Side-chain changes in a minibinder against a Dehalococcoides Fur family regulator

The starting design was a 91-residue helical minibinder modelled against a Fur family transcriptional regulator from Dehalococcoides, and it met the target through its second helix, the following loop and its C-terminal end. All structures and binding effects described here were computed, and none was measured.

Target sequence: MLVIMQQGETEMSCLNTIKQSGYKLTLQRKLVVDVIHSVPAHVTAEEIINKVQEQFPDINRSTVYRTLDLLESIGCVVKSKIDDQTVYHHSDEGHHHHLICSRCGQWIECSDEMLAKLRCDIQSEYGFSPNLSHMVINGICADCRK

Starting binder sequence: GAEAFLDKYLNLPEEEQAKKGKEYGFRFFNYVAFKFAINNGLDDIEDLEEVKKILRKYLKKVYEKYGKYFKGFTEKDLEEFIEQFAKYVVQ

On the binder's second helix, F34 and I38 covered a largely nonpolar patch formed by target L27, Q28, L31 and F56. Binder Y31 lay against target P57, and binder K35 formed a salt bridge with target D58. In the loop, binder D43 hydrogen-bonded to the backbone of target L27, while binder D44 paired with target K24. Binder Y88, V89 and Q91 gathered around target K30, with Y88 also hydrogen-bonded to target D34. Each variant was built on the best design so far, called the parent, and compared with it.

The change Y88W, in the binder's fourth helix, gave a predicted gain. The tyrosine had packed on target V3, L27, K30 and D34. Tryptophan kept L27 and K30, gave up packing on V3 and D34, and reached L31, while the hydrogen bonds to K30 and D34 persisted. The larger ring may have covered the target's leucines well enough to offset losses elsewhere, since binder D43 no longer bonded to the target L27 backbone and binder Q91 stopped packing on target K30. This variant became the parent.

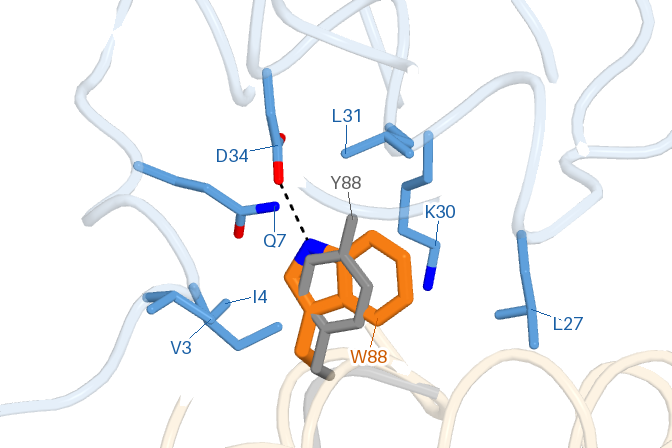
Y88W beside target L27, K30, L31 and D34, with the old side chain in gray, the new one in orange and target residues in blue. Dashes in these pictures mark polar contacts in a single prediction; some don't hold up in repeat predictions, and the text doesn't count them.

Combining F34W in the second helix with F81Y in the fourth led to a predicted loss, and neither was kept. Tryptophan touched the same target residues as the phenylalanine, L27, L31 and F56, and position 81 had no steady target contact in either form. Binder N30 gained a hydrogen bond to the target Q55 backbone, but binder I38 came off target L27. The bulkier ring may have displaced its neighbor, although the effects of the two changes could not be separated.

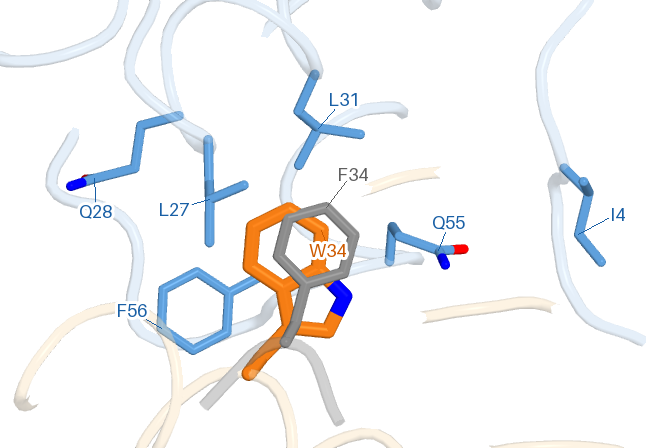
F34W among target L27, L31 and F56.

For F34R, the outcome was a large predicted loss. Arginine retained target L31 but left L27 and F56, instead forming a salt bridge with target D34 and packing and hydrogen-bonding with target Q55. Binder Y31 also lost its contacts with target F56 and D58. In this parent, the new polar bonds apparently did not repay the lost packing and the disturbance around Y31. F34 was retained.

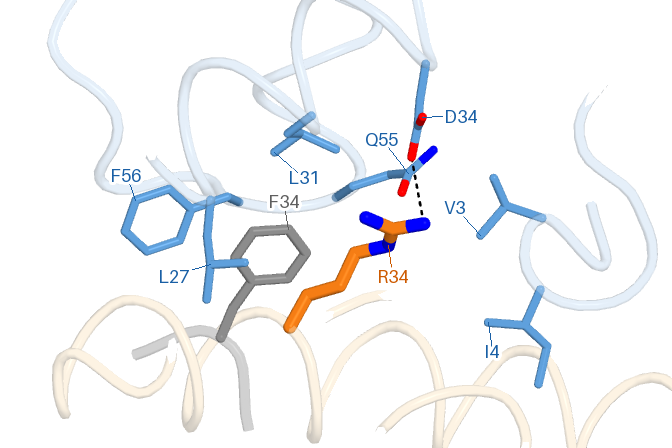
F34R with target L27, L31, D34, Q55 and F56.

A4M, in the binder's first helix, produced a predicted gain. Alanine had made no steady contact with the target, whereas methionine packed on target P57. Its long, flexible side chain probably added nonpolar cover over the proline ring, which the short methyl group could not reach. The change was carried forward alongside W88.

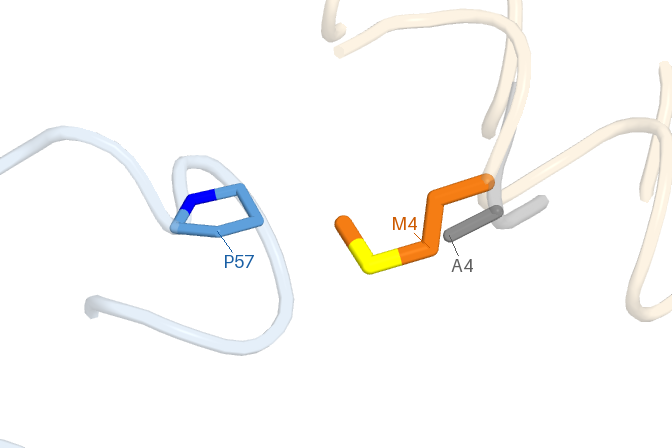
A4M next to target P57.

With I38D, in the second helix, predicted binding was essentially unchanged. Isoleucine had packed on target L27, Q28 and F56, and aspartate replaced that packing with a hydrogen bond to Q28. Binder F85 also picked up a contact with target I4. These additions may have balanced the loss, suggesting that position 38 lay near enough to the edge of the patch to accept a polar group. The parent kept I38.

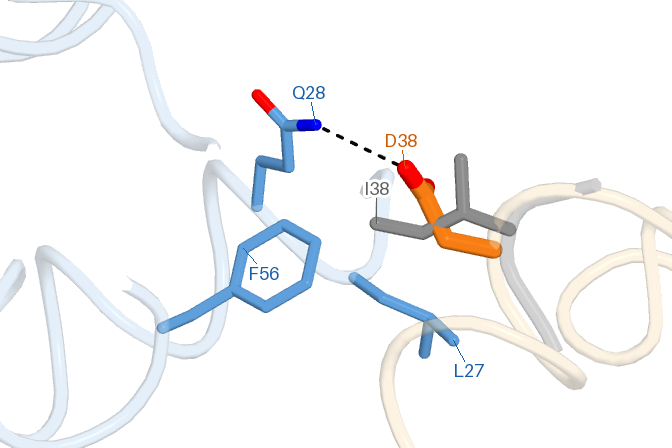
I38D near target L27, Q28 and F56.

The loop change D44N made no appreciable difference to predicted binding. The aspartate's salt bridge with target K24 became a hydrogen bond from asparagine to the same lysine. A neutral partner of similar size therefore seemed sufficient, as might be expected where water weakens the attraction between surface charges. The change was not adopted.

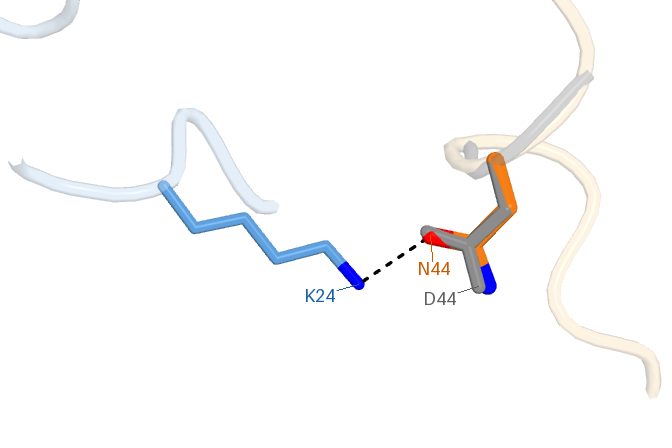
D44N beside target K24.

D43E in the loop, made together with the reversion W88Y, yielded a predicted gain. In the parent, D43 had packed on target L27 and formed a salt bridge with target K24. Glutamate gave up that bridge, packed on both T26 and L27, and restored the hydrogen bond to the L27 backbone. Tyrosine again packed on target V3 and D34 as well as L27 and K30, keeping the hydrogen bonds to K30 and D34 and trading packing on L31 for a bond to its backbone. The extra methylene of glutamate may have eased its reach to the target's main chain, but neither change could be credited alone. The new parent carried M4, E43 and Y88.

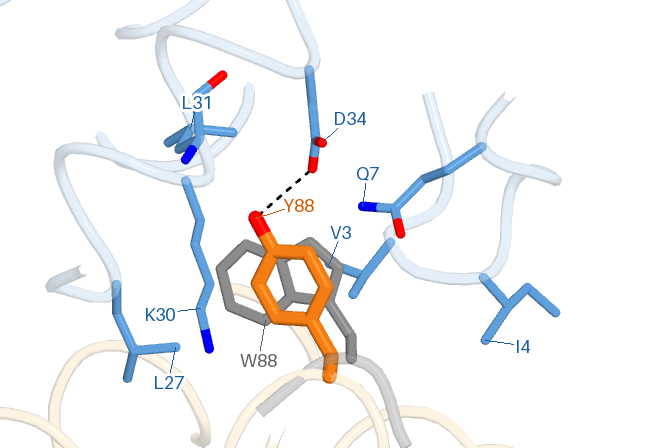
W88Y with target V3, L27, K30, L31 and D34.

A predicted loss followed F5M in the first helix. Phenylalanine had packed on target P57, but methionine made no steady target contact, and the neighboring binder M4 lost P57 as well. Aromatic rings stack well against proline, and this ring may also have helped hold the start of the helix where M4 could reach the target. F5 stayed in place.

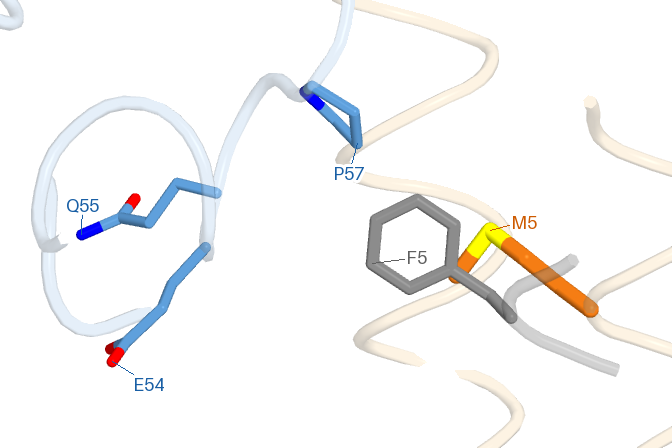
F5M near target E54, Q55 and P57.

Q84E, in the fourth helix, left predicted binding about level with the parent. Glutamine had packed on target I4, while glutamate had no steady contact, and binder F26 gained packing on target M1. The contact with I4, close to the target's N terminus, was probably either minor or readily replaced. The parent was unchanged.

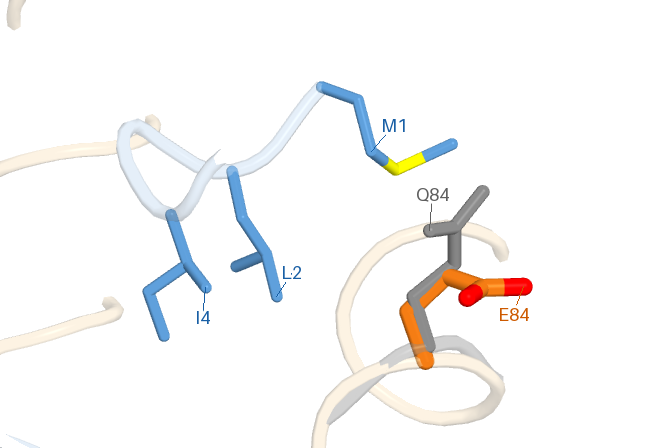
Q84E near target M1, L2 and I4.

Removing a hydroxyl group from the second helix with Y31F resulted in a predicted loss. Phenylalanine preserved the tyrosine's packing on target F56, P57 and D58, but could not make its hydrogen bond to D58. Because the packing partners were the same, the comparison pointed to that bond as a useful part of the interface. Y31 was retained.

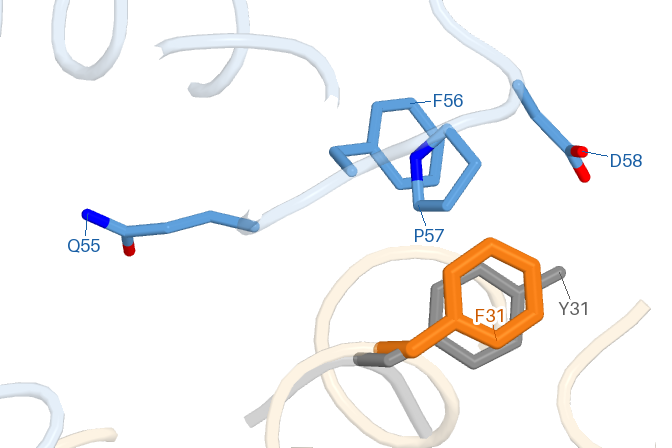
Y31F against target F56, P57 and D58.

The pair F5Y and A37P, in the first and second helices, brought a large predicted loss and was discarded. Tyrosine only grazed target E54 and P57, where phenylalanine had packed on P57. Proline packed on target L27, which alanine had merely brushed, but binder F34 lost its own contact with that leucine. Proline lacks the backbone NH needed within a helix and may have distorted this central one, although the weaker contact at position 5 could also have contributed.

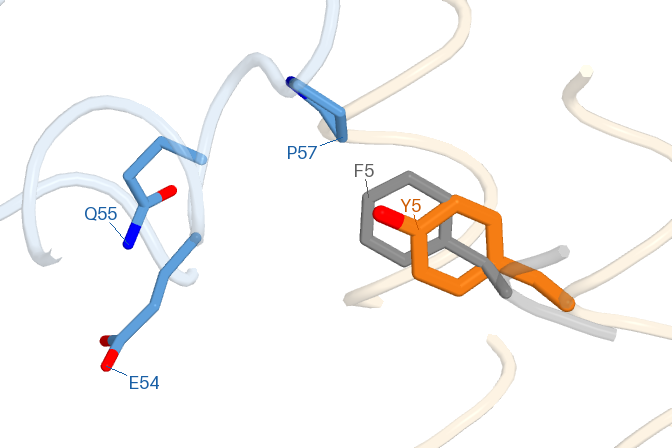
F5Y near target E54, Q55 and P57.

A37Q on its own also caused a large predicted loss. The alanine had made only marginal contact with target L27, and with glutamine the binder could not be placed reliably on the target, so no new contacts could be read. Together with the proline variant, this suggested that position 37 sat in a tight space suited to a small, helix-favoring residue. The alanine remained.

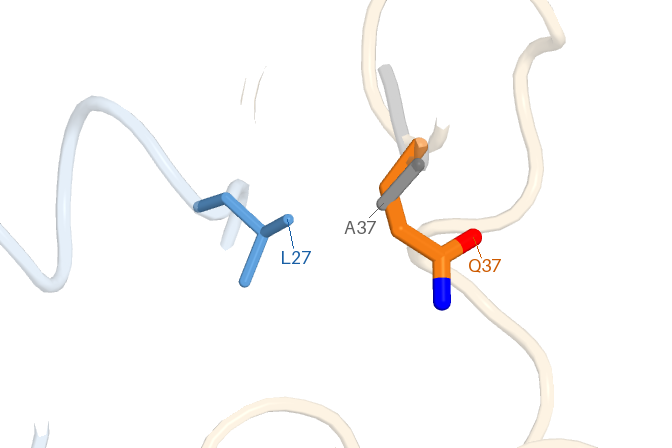
A37Q beside target L27.

When F85V and V89P were introduced together in the fourth helix, the result was a large predicted loss. In the parent, F85 packed on target V3, while V89 packed on target L27 and hydrogen-bonded through its backbone to target K30. The variant had no dependable modelled binding position. A smaller side chain at 85 could have removed packing, and proline at 89 could have bent the helix end that engaged K30, but their shares were unresolved. Neither was carried forward.

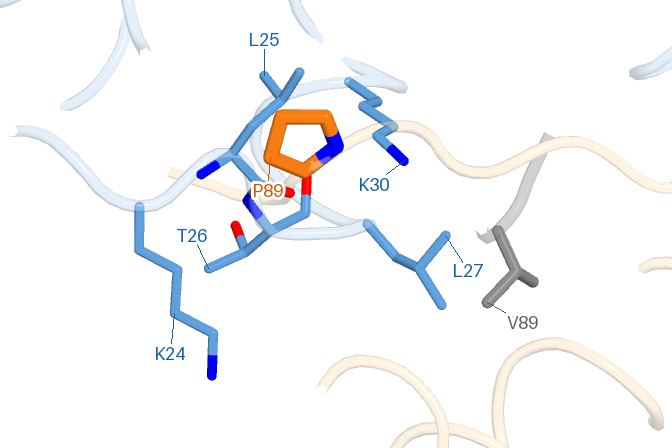
V89P, with the variant overlaid on the parent's pose, near target T26, L27 and K30.

F34R was then revisited with E64K, a change in the third helix, and the pair was roughly neutral for predicted binding. Arginine lost the phenylalanine's contact with target L27 but packed on L31 and F56. Position 64 had no steady target contact before or after, and binder F85 gained packing on target I4. Unlike in the earlier F34R variant, arginine stayed on F56 and binder Y31 kept its contacts, which may explain the milder result. Both the parent and the accompanying change differed, so the tolerance could not be assigned to E64K. The pair was not adopted.

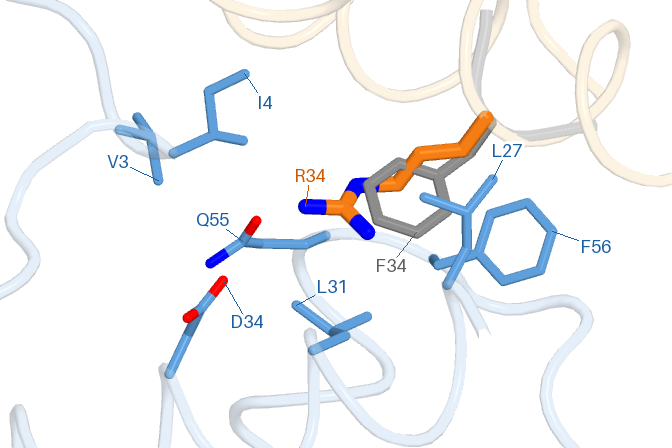
F34R among target L27, L31 and F56.

F5D registered a predicted loss. Aspartate made no steady target contact in place of the ring's packing on target P57, and binder M4 again came away from the proline. Since nonpolar methionine and charged aspartate gave the same pattern, the missing ring was a likelier cause than the added charge. The parent kept F5.

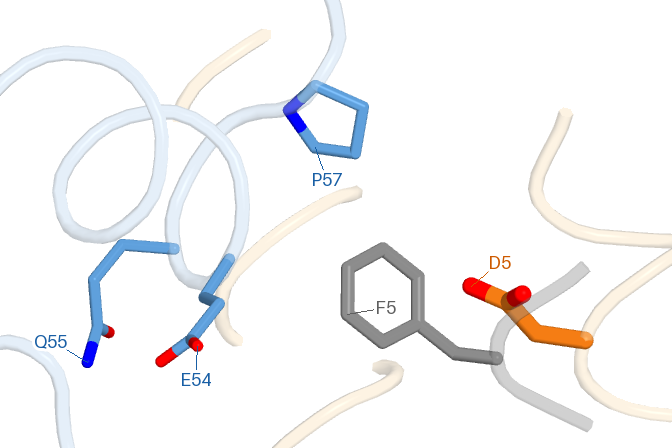
F5D near target E54, Q55 and P57.

Y31R combined with Q84M gave a predicted loss as well, and both were set aside. Arginine hydrogen-bonded to the backbone of target E54 but abandoned the tyrosine's packing on F56, P57 and D58 and its bond to D58. Methionine packed on target I4, as glutamine had. Binder F34 and Y88 gained contact with I4, while binder M4 and F5 lost target P57 and F34 lost target L27. The uncovering of P57 was a plausible cause, though neither change was tested alone.

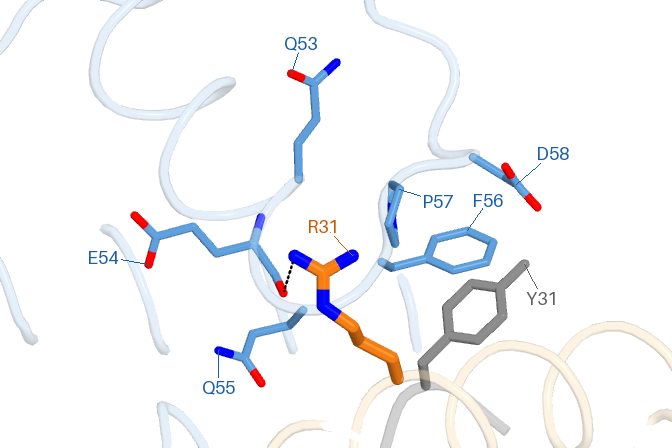
Y31R with target E54, F56, P57 and D58.

The best design overall was the parent established by D43E and W88Y. With position 88 back to tyrosine, it differed from the start only by A4M and D43E, yet it showed a large predicted gain over that design and had a confidently modelled interface.

Final binder sequence: GAEMFLDKYLNLPEEEQAKKGKEYGFRFFNYVAFKFAINNGLEDIEDLEEVKKILRKYLKKVYEKYGKYFKGFTEKDLEEFIEQFAKYVVQ

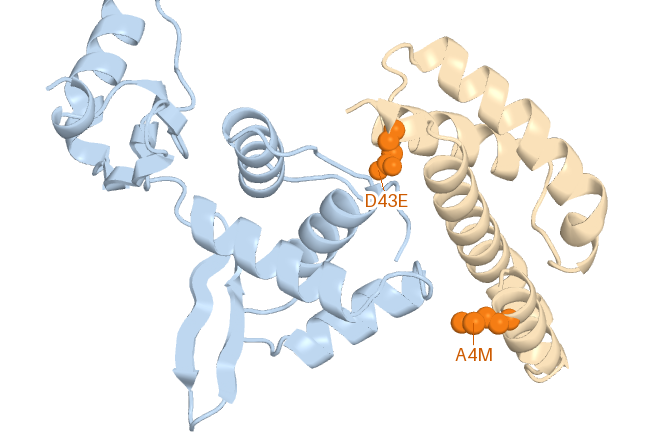
The final complex, with the target in pale blue, the binder in pale orange and the side chains that differ from the start as orange spheres.

For this target, the predictions favored enclosing P57 with methionine at binder position 4, phenylalanine at 5 and tyrosine at 31, whose hydroxyl bonded to target D58. Phenylalanine at 34 was the most dependable cover for target L27, L31 and F56, with a small alanine beside it at 37. They also favored glutamate at 43, against target T26 and the L27 backbone, paired with tyrosine at 88, against target K30 and D34; tryptophan at 88 had been preferred while 43 was aspartate. Binder positions 38, 44 and 84 accepted the polar changes tried without benefit. The predictions argued against removing the ring at 5 or the hydroxyl at 31, and against glutamine at 37. Arginine at 34 depended on its context, and variants that included tryptophan at 34 or proline in the contacting helices all lost predicted binding, though each of those carried a second change.